Biochemist: The target is a DUF4426 domain-containing protein from Pelomicrobium: MSIYRVLFAFATLLLPFGAAAELSKKFGNYEIHYNALATEDLAPDVAKAYGISRSRNAGMLTVAVLKRNADGTLQPVAAEVKATAVTLTARLTTLELKEVRESGAIYYIGEYRLSRPETLRFTLQIQPQGEPRSFNIQFQRSFD

The starting design is a 71-residue minibinder: MSLFELAERILAELAEEVEDEITPDEFAEMLIERMRREDDGGRKPQFFFIVYLFFLPIIKEALRRRRRRRR

In silico complex, binder last:
Amino acid sequence: MSIYRVLFAFATLLLPFGAAAELSKKFGNYEIHYNALATEDLAPDVAKAYGISRSRNAGMLTVAVLKRNADGTLQPVAAEVKATAVTLTARLTTLELKEVRESGAIYYIGEYRLSRPETLRFTLQIQPQGEPRSFNIQFQRSFD
Amino acid sequence: MSLFELAERILAELAEEVEDEITPDEFAEMLIERMRREDDGGRKPQFFFIVYLFFLPIIKEALRRRRRRRR
Repeated sequence: MSIYRVLFAFATLLLPFGAAAELSKKFGNYEIHYNALATEDLAPDVAKAYGISRSRNAGMLTVAVLKRNADGTLQPVAAEVKATAVTLTARLTTLELKEVRESGAIYYIGEYRLSRPETLRFTLQIQPQGEPRSFNIQFQRSFD
Repeated sequence: MSLFELAERILAELAEEVEDEITPDEFAEMLIERMRREDDGGRKPQFFFIVYLFFLPIIKEALRRRRRRRR
């Protein structure tokens, strides 16, 4: 057996590090997945498919809302998603999100500008369709 | 099983199988292919988007840290 399996056990301990540890959050029967990235990190085919220019100075927020059914399966649901990004110097940006629907998925994408180096604090306000409550998520992402 | 749960499971399985020199894009393509095989076959755009929009940064960071340790 390769040495790779021994190192994988230690690599599992590294998964809690950084912004990656906040890829989803649960609210009752809802599970919300989110990510923020620089568009230079998108594969060229992905960027082209979404009409997004790859750049060190542009970012993309992604959000998906799932609801757990009684049988334990997760179902994508539509939601009202509002997002803002604030720099540590308190410059606020409101993101315009677009809904993308595909067989088996519903998600929201929005672009933002980057001035490197900087850290952005995202605040998401999510209201699933048919749900009277709005859920809030805050997370940070650093761009060097 | 949701596509996110499927991606997470297969990512963990692939991480045990891959060579040290694999690129993040090669890893992502292996992940997508495995997801396609397990989810009724055929090519579905949502596998591609889920992996690249939500998991690629995690893949890149994990592979970057492995290279530093193996050096």

Where does it sit?

Structural biologist: All the structures and binding outcomes here come from computation, with nothing measured. The binder's third helix lies across target strands bearing His33, Asn35, Thr62 and Tyr107, and meets a helical stretch bearing Val46, Ala49 and Tyr50. Its first helix reaches target Leu66 and Arg68.

Biochemist: What does Phe49→Met do in the binder's third helix?

Structural biologist: Phe49 rests against target Ala49, Tyr50, Glu102 and Tyr107. The mutation is predicted to be harmless but no improvement, so the starting design remains the current lead. The binder shifts, and methionine touches target Val46 and Tyr50, apparently an adequate hydrophobic substitute.

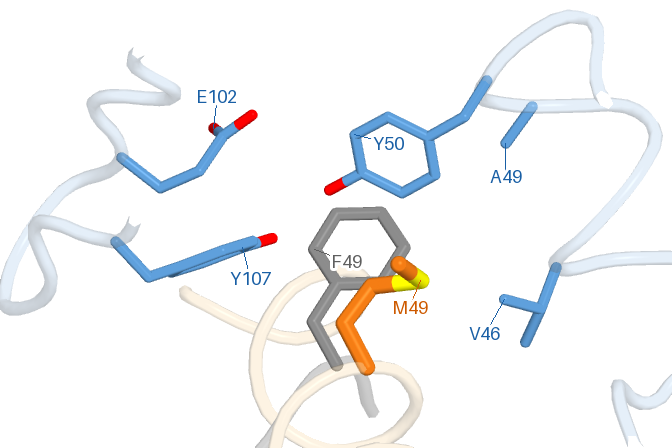
Binder Phe49→Met, with the old side chain gray, the new one orange, and target residues including Val46, Tyr50 and Tyr107 blue. The close-ups each come from a single predicted structure, whose polar contacts are dashed; the text counts only contacts that most of the models share.

Biochemist: And Gln46→Arg + Phe47→Glu + Leu53→Met, in the same helix?

Structural biologist: Gln46 hydrogen-bonds to the backbone of target Ser103, Phe47 has no consistent partner, and Leu53 contacts target Asn35, Tyr50 and Thr62. This variant is expected to be a much stronger binder and becomes the current lead. In a shifted pose, Arg46 forms a salt bridge with target Glu102, and Glu47 touches target Ser103. Met53 keeps target Tyr50 and Thr62 while reaching Tyr107 and Ile109. Charge pairing and a longer, flexible hydrophobic side chain may both help, but their contributions cannot be separated.

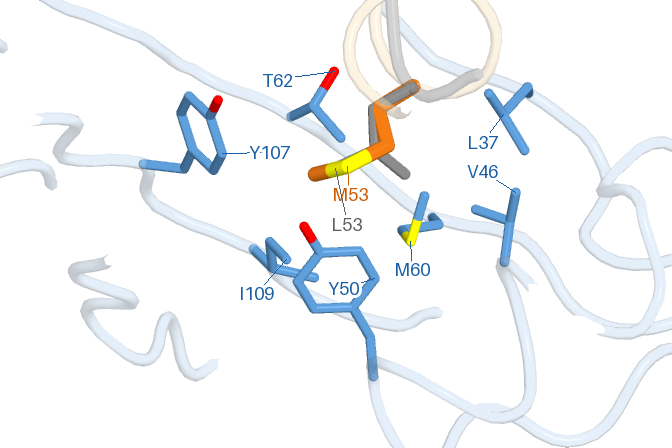
Binder Leu53→Met among target Tyr50, Thr62, Tyr107 and Ile109.

Biochemist: What about Glu8→Leu + Phe54→Ile?

Structural biologist: Glu8, in the first helix, sits near the similarly charged target Glu31. Phe54, in the third, lies against target His33, Tyr34, Thr62, Val63, Ala64 and Tyr107. The pair is predicted to be very harmful and is dropped. The binder can no longer be placed reliably. Perhaps isoleucine cannot cover the strands as the broad ring does, outweighing any relief of repulsion.

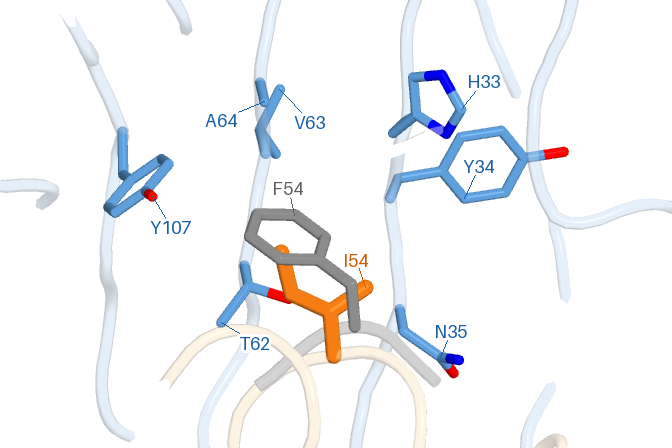
Binder Phe54→Ile, laid onto the earlier pose, with target His33, Tyr34 and Thr62.

Biochemist: How does Leu56→Ile + Arg69→His fare?

Structural biologist: Both are in the third helix, where Leu56 touches target Asp41 and Arg69 makes no lasting contact. Predicted binding is about the same, so neither is kept. Ile56 adds target Leu37 and Leu42, but the binder moves and its Glu5 loses a salt bridge to target Arg68. The gains and losses may cancel.

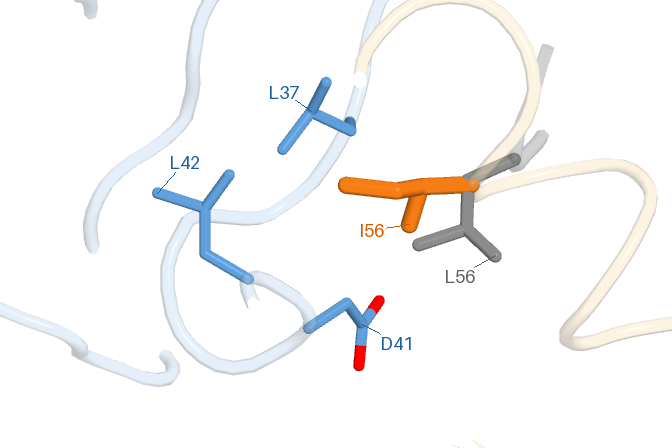
Binder Leu56→Ile beside target Leu37, Asp41 and Leu42.

Biochemist: What happens with Pro57→Tyr?

Structural biologist: Pro57 sits within the third helix, against target Asn35 and Leu37. The mutation is predicted to be helpful and joins the current lead. Tyrosine reaches target Arg141 instead. Aromatic rings pair well with arginine, and replacing proline restores a backbone amide hydrogen to the helix; either could explain the gain.

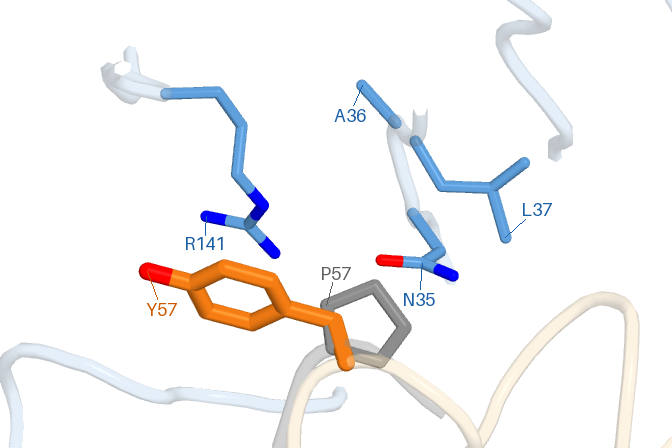
Binder Pro57→Tyr with target Asn35, Leu37 and Arg141.

Biochemist: And the round with Asp25→Asn + Leu56→Ile?

Structural biologist: Asp25, in the second helix, has no regular target partner, while Leu56 touches target Asp41. The result is expected to be a stronger binder, and both mutations enter the current lead. Asn25 grazes target Asp41, Ile56 adds target Leu37, and binder Tyr57 gains a hydrogen bond to the backbone of target Ser142. Removing a negative charge near an aspartate plausibly helps. Ile56 brought no predicted gain earlier, but that was in a different background, so the credit remains uncertain.

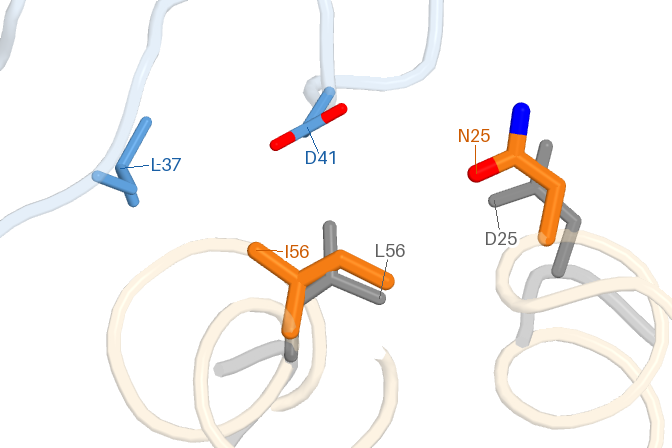
Binder Asp25→Asn + Leu56→Ile with target Leu37 and Asp41.

Biochemist: What comes of Glu29→Gln + Ile58→Pro?

Structural biologist: Glu29, in the second helix, brushes target Ala43, and Ile58, in the third, leans on target Leu23. A far weaker binder is expected, so the current lead stands. No dependable arrangement of the complex emerges. Proline is the likelier cause, since it can distort the helix as well as disturb a hydrophobic contact.

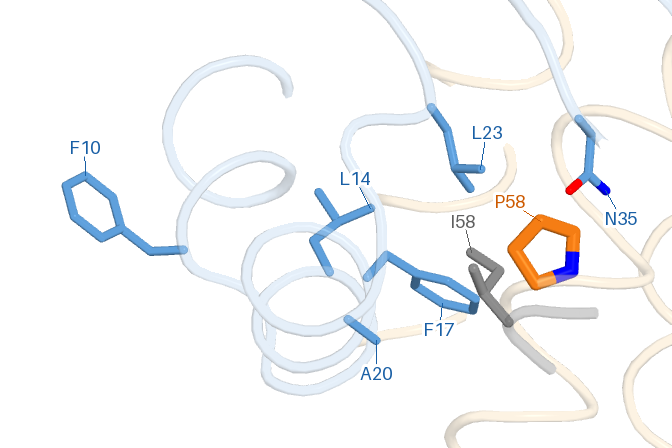
Binder Ile58→Pro with target Ala20, Leu23 and Asn35.

Biochemist: What does Glu29→Gln do alone?

Structural biologist: Only the glancing contact with target Ala43 is at stake. The mutation is predicted to be harmless, without benefit, and is not kept. Gln29 makes no persistent contact, and its tolerance points to proline as the trouble in the previous round.

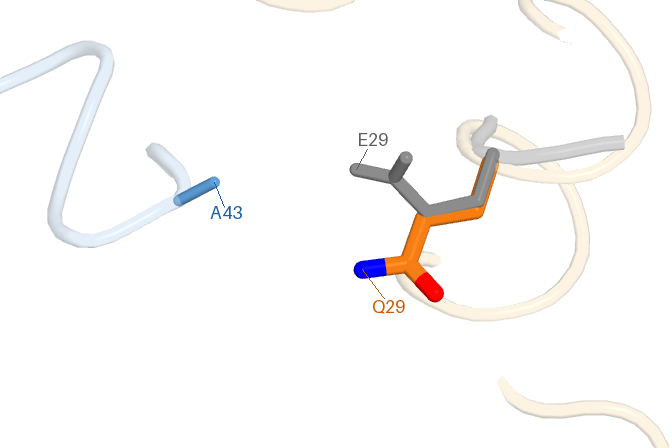
Binder Glu29→Gln near target Ala43.

Biochemist: And Asn25→Ser + Glu29→Gln?

Structural biologist: The old residues just reach target Asp41 and Ala43, respectively. Expected binding hardly changes, and the current lead stays. Neither replacement holds a target contact, suggesting that these light touches contribute little.

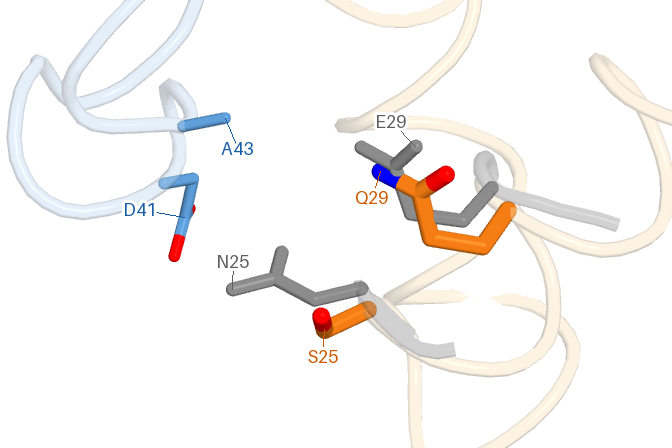
Binder Asn25→Ser + Glu29→Gln with target Asp41 and Ala43.

Biochemist: How about Phe49→His + Ile56→Tyr?

Structural biologist: Phe49 now covers target Val46, Ala49 and Tyr50, and Ile56 meets target Leu37 and Asp41. Together the mutations are predicted to be harmful and are discarded. His49 loses target Ala49, Tyr56 loses target Leu37, and binder Tyr57 gives up its hydrogen bond. Histidine may be too polar for its patch, or tyrosine too bulky for its own.

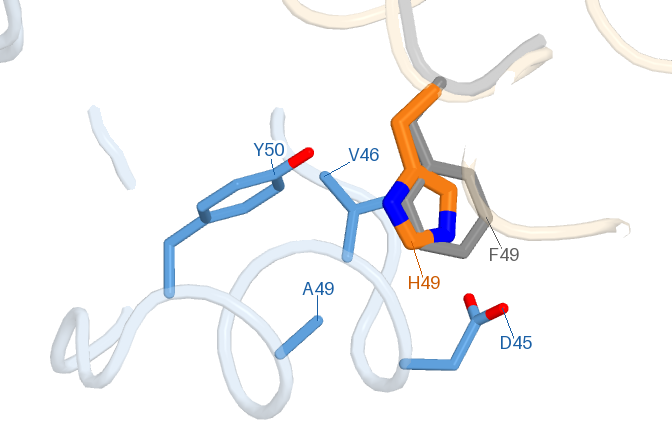
Binder Phe49→His against target Val46, Ala49 and Tyr50.

Biochemist: What follows from Glu5→Asn + Phe54→Leu + Lys60→Arg?

Structural biologist: Glu5 in the first helix and Lys60 in the third form salt bridges with target Arg68 and Asp41, respectively, while Phe54 covers the strands. This is expected to be a much weaker binder and is set aside. Its placement is too uncertain to describe contacts. Losing the ring is again a suspect, though altered salt bridges could contribute.

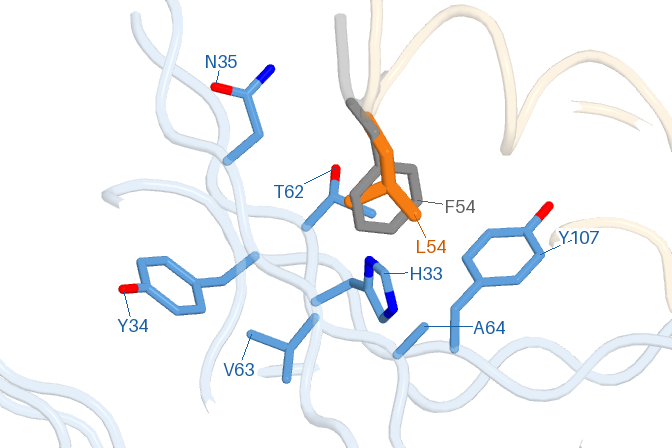
Binder Phe54→Leu with target His33, Tyr34, Thr62 and Tyr107.

Biochemist: And Asn25→Ser by itself?

Structural biologist: Asn25 skims target Asp41. The prediction is neutral, so asparagine stays. Serine has no stable contact there, which suggests that any benefit at this position comes from shedding aspartate's charge.

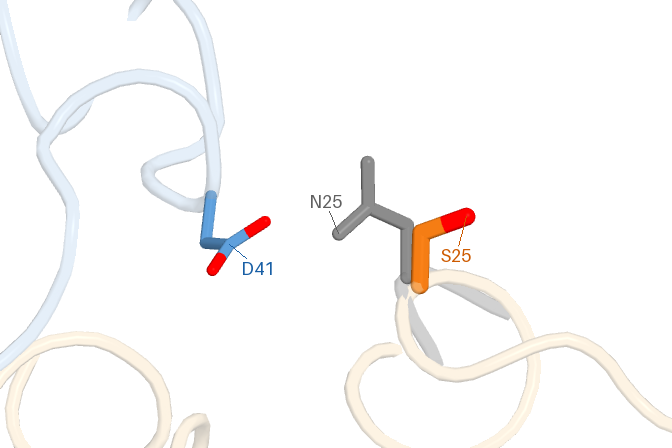
Binder Asn25→Ser near target Asp41.

Biochemist: What about Phe4→Thr + Ile56→Tyr + Arg64→Asn?

Structural biologist: Phe4, in the first helix, nestles against target His33, Ala64 and Leu66. Ile56 meets target Leu37 and Asp41, and Arg64, late in the third helix, pairs with target Asp144. The combination is predicted to be severely harmful and is dropped. No trustworthy pose remains. Losing an aromatic contact, losing a salt bridge and crowding position 56 could each play a part.

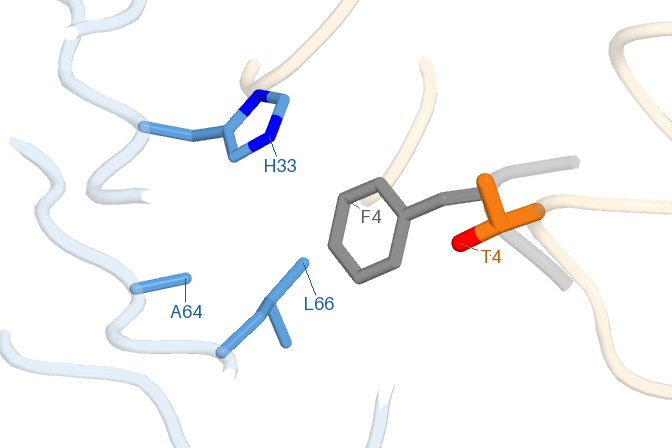
Binder Phe4→Thr with target His33, Ala64 and Leu66.

Biochemist: What does Ile10→Val do?

Structural biologist: Ile10 lies in the first helix without engaging the target. Shortening it is predicted to be harmless, but the current lead is unchanged. Valine also stays off the interface, and the fold presumably tolerates one less carbon.

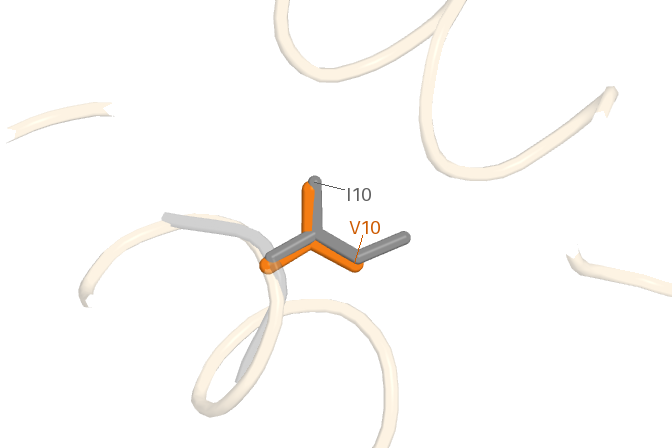
Binder Ile10→Val, with no target residue close enough to draw.

Biochemist: And Glu5→Trp + Arg9→Lys + Phe54→Arg?

Structural biologist: Glu5 pairs with target Arg68, nearby Arg9 has no regular target contact, and Phe54 sits on the strands. Far weaker binding is expected, and none is retained. The model finds no convincing placement. A charge on the ring's patch is probably costly, although tryptophan also removes a salt bridge.

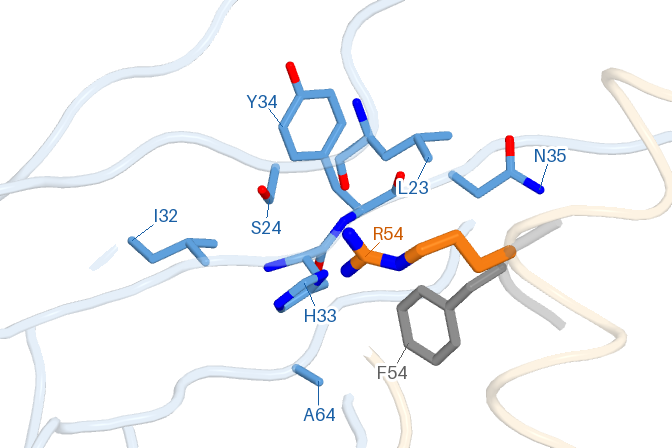
Binder Phe54→Arg, laid onto the earlier pose, with target His33, Tyr34 and Ala64.

Biochemist: How does Arg65→Ile turn out?

Structural biologist: Arg65, toward the end of the third helix, touches target Pro16 in a loop. The mutation is predicted to make little difference and is not adopted. Isoleucine loses that contact, which therefore seems dispensable.

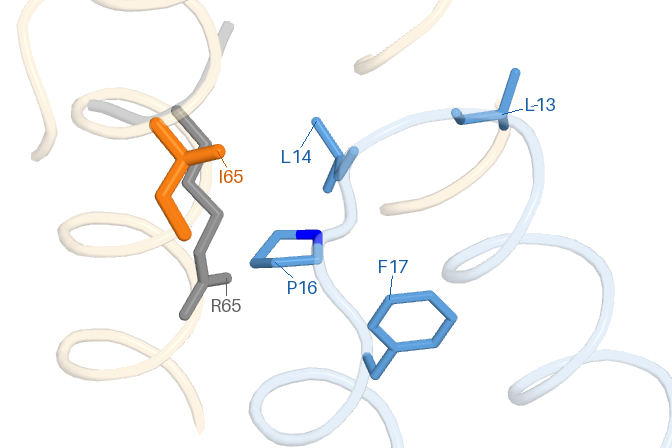
Binder Arg65→Ile near target Leu13, Pro16 and Phe17.

Biochemist: And Phe4→Gln + Lys44→Leu + Arg65→Ile?

Structural biologist: Phe4 contacts target His33, Ala64 and Leu66; Lys44, in a binder loop, meets target Ser103; and Arg65 touches target Pro16. This variant is expected to be a much weaker binder and is rejected. Its contacts cannot be assigned reliably. Since Arg65→Ile alone appears harmless, suspicion falls on the lost ring, the loop mutation, or both.

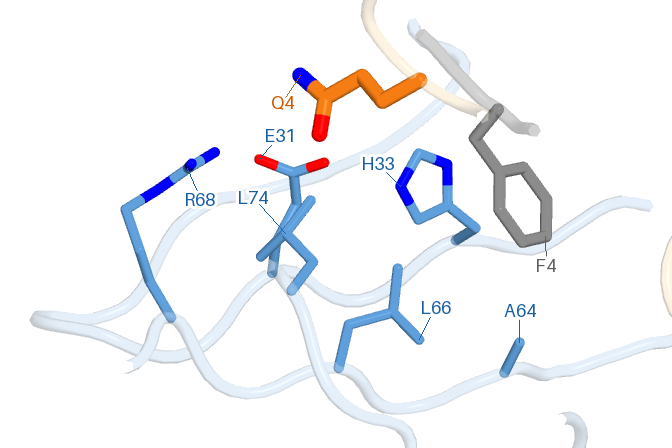
Binder Phe4→Gln, laid onto the earlier pose, with target His33, Ala64 and Leu66.

Biochemist: Which design comes out best overall?

Structural biologist: The one carrying Asp25→Asn + Gln46→Arg + Phe47→Glu + Leu53→Met + Leu56→Ile + Pro57→Tyr: MSLFELAERILAELAEEVEDEITPNEFAEMLIERMRREDDGGRKPREFFIVYMFFIYIIKEALRRRRRRRR

Its interface is confidently modelled, and it is expected to be a much stronger binder than the starting design.

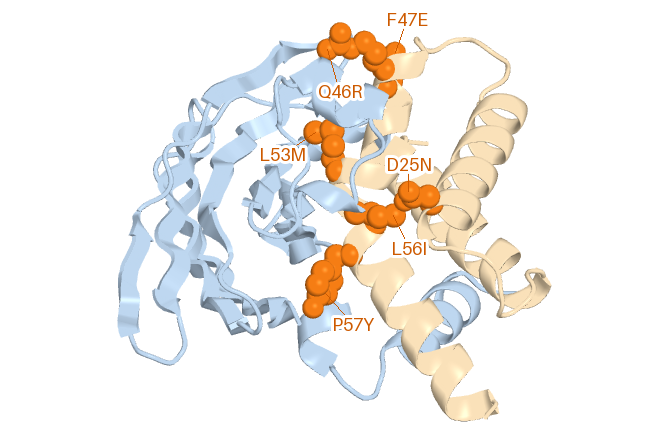
The whole final complex, with the target pale blue, the binder pale orange, and side chains that differ from the start as orange spheres.

Biochemist: So what does this target want from a binder?

Structural biologist: The predictions favor a hydrophobic helix face across the target's strands, with binder Phe54 and Met53 at the center and Phe4 alongside. Every variant lacking either ring is predicted to be far weaker, though each carries other mutations too. Binder position 49 accepts phenylalanine or, in the starting design, methionine against target Val46 and Tyr50, and isoleucine fits at 56. Tyrosine at 57, against target Arg141, is the only gain traced to a single mutation.

Around that core, the favored design matches charges: binder Glu5 with target Arg68, and binder Arg46, Lys60 and Arg64 with target Glu102, Asp41 and Asp144. A neutral polar residue suits binder position 25, while positions 10, 29 and 65 tolerate the substitutions tried. The predictions argue against proline at binder position 57 or 58, giving up the rings at 4 and 54, and combining histidine at 49 with tyrosine at 56.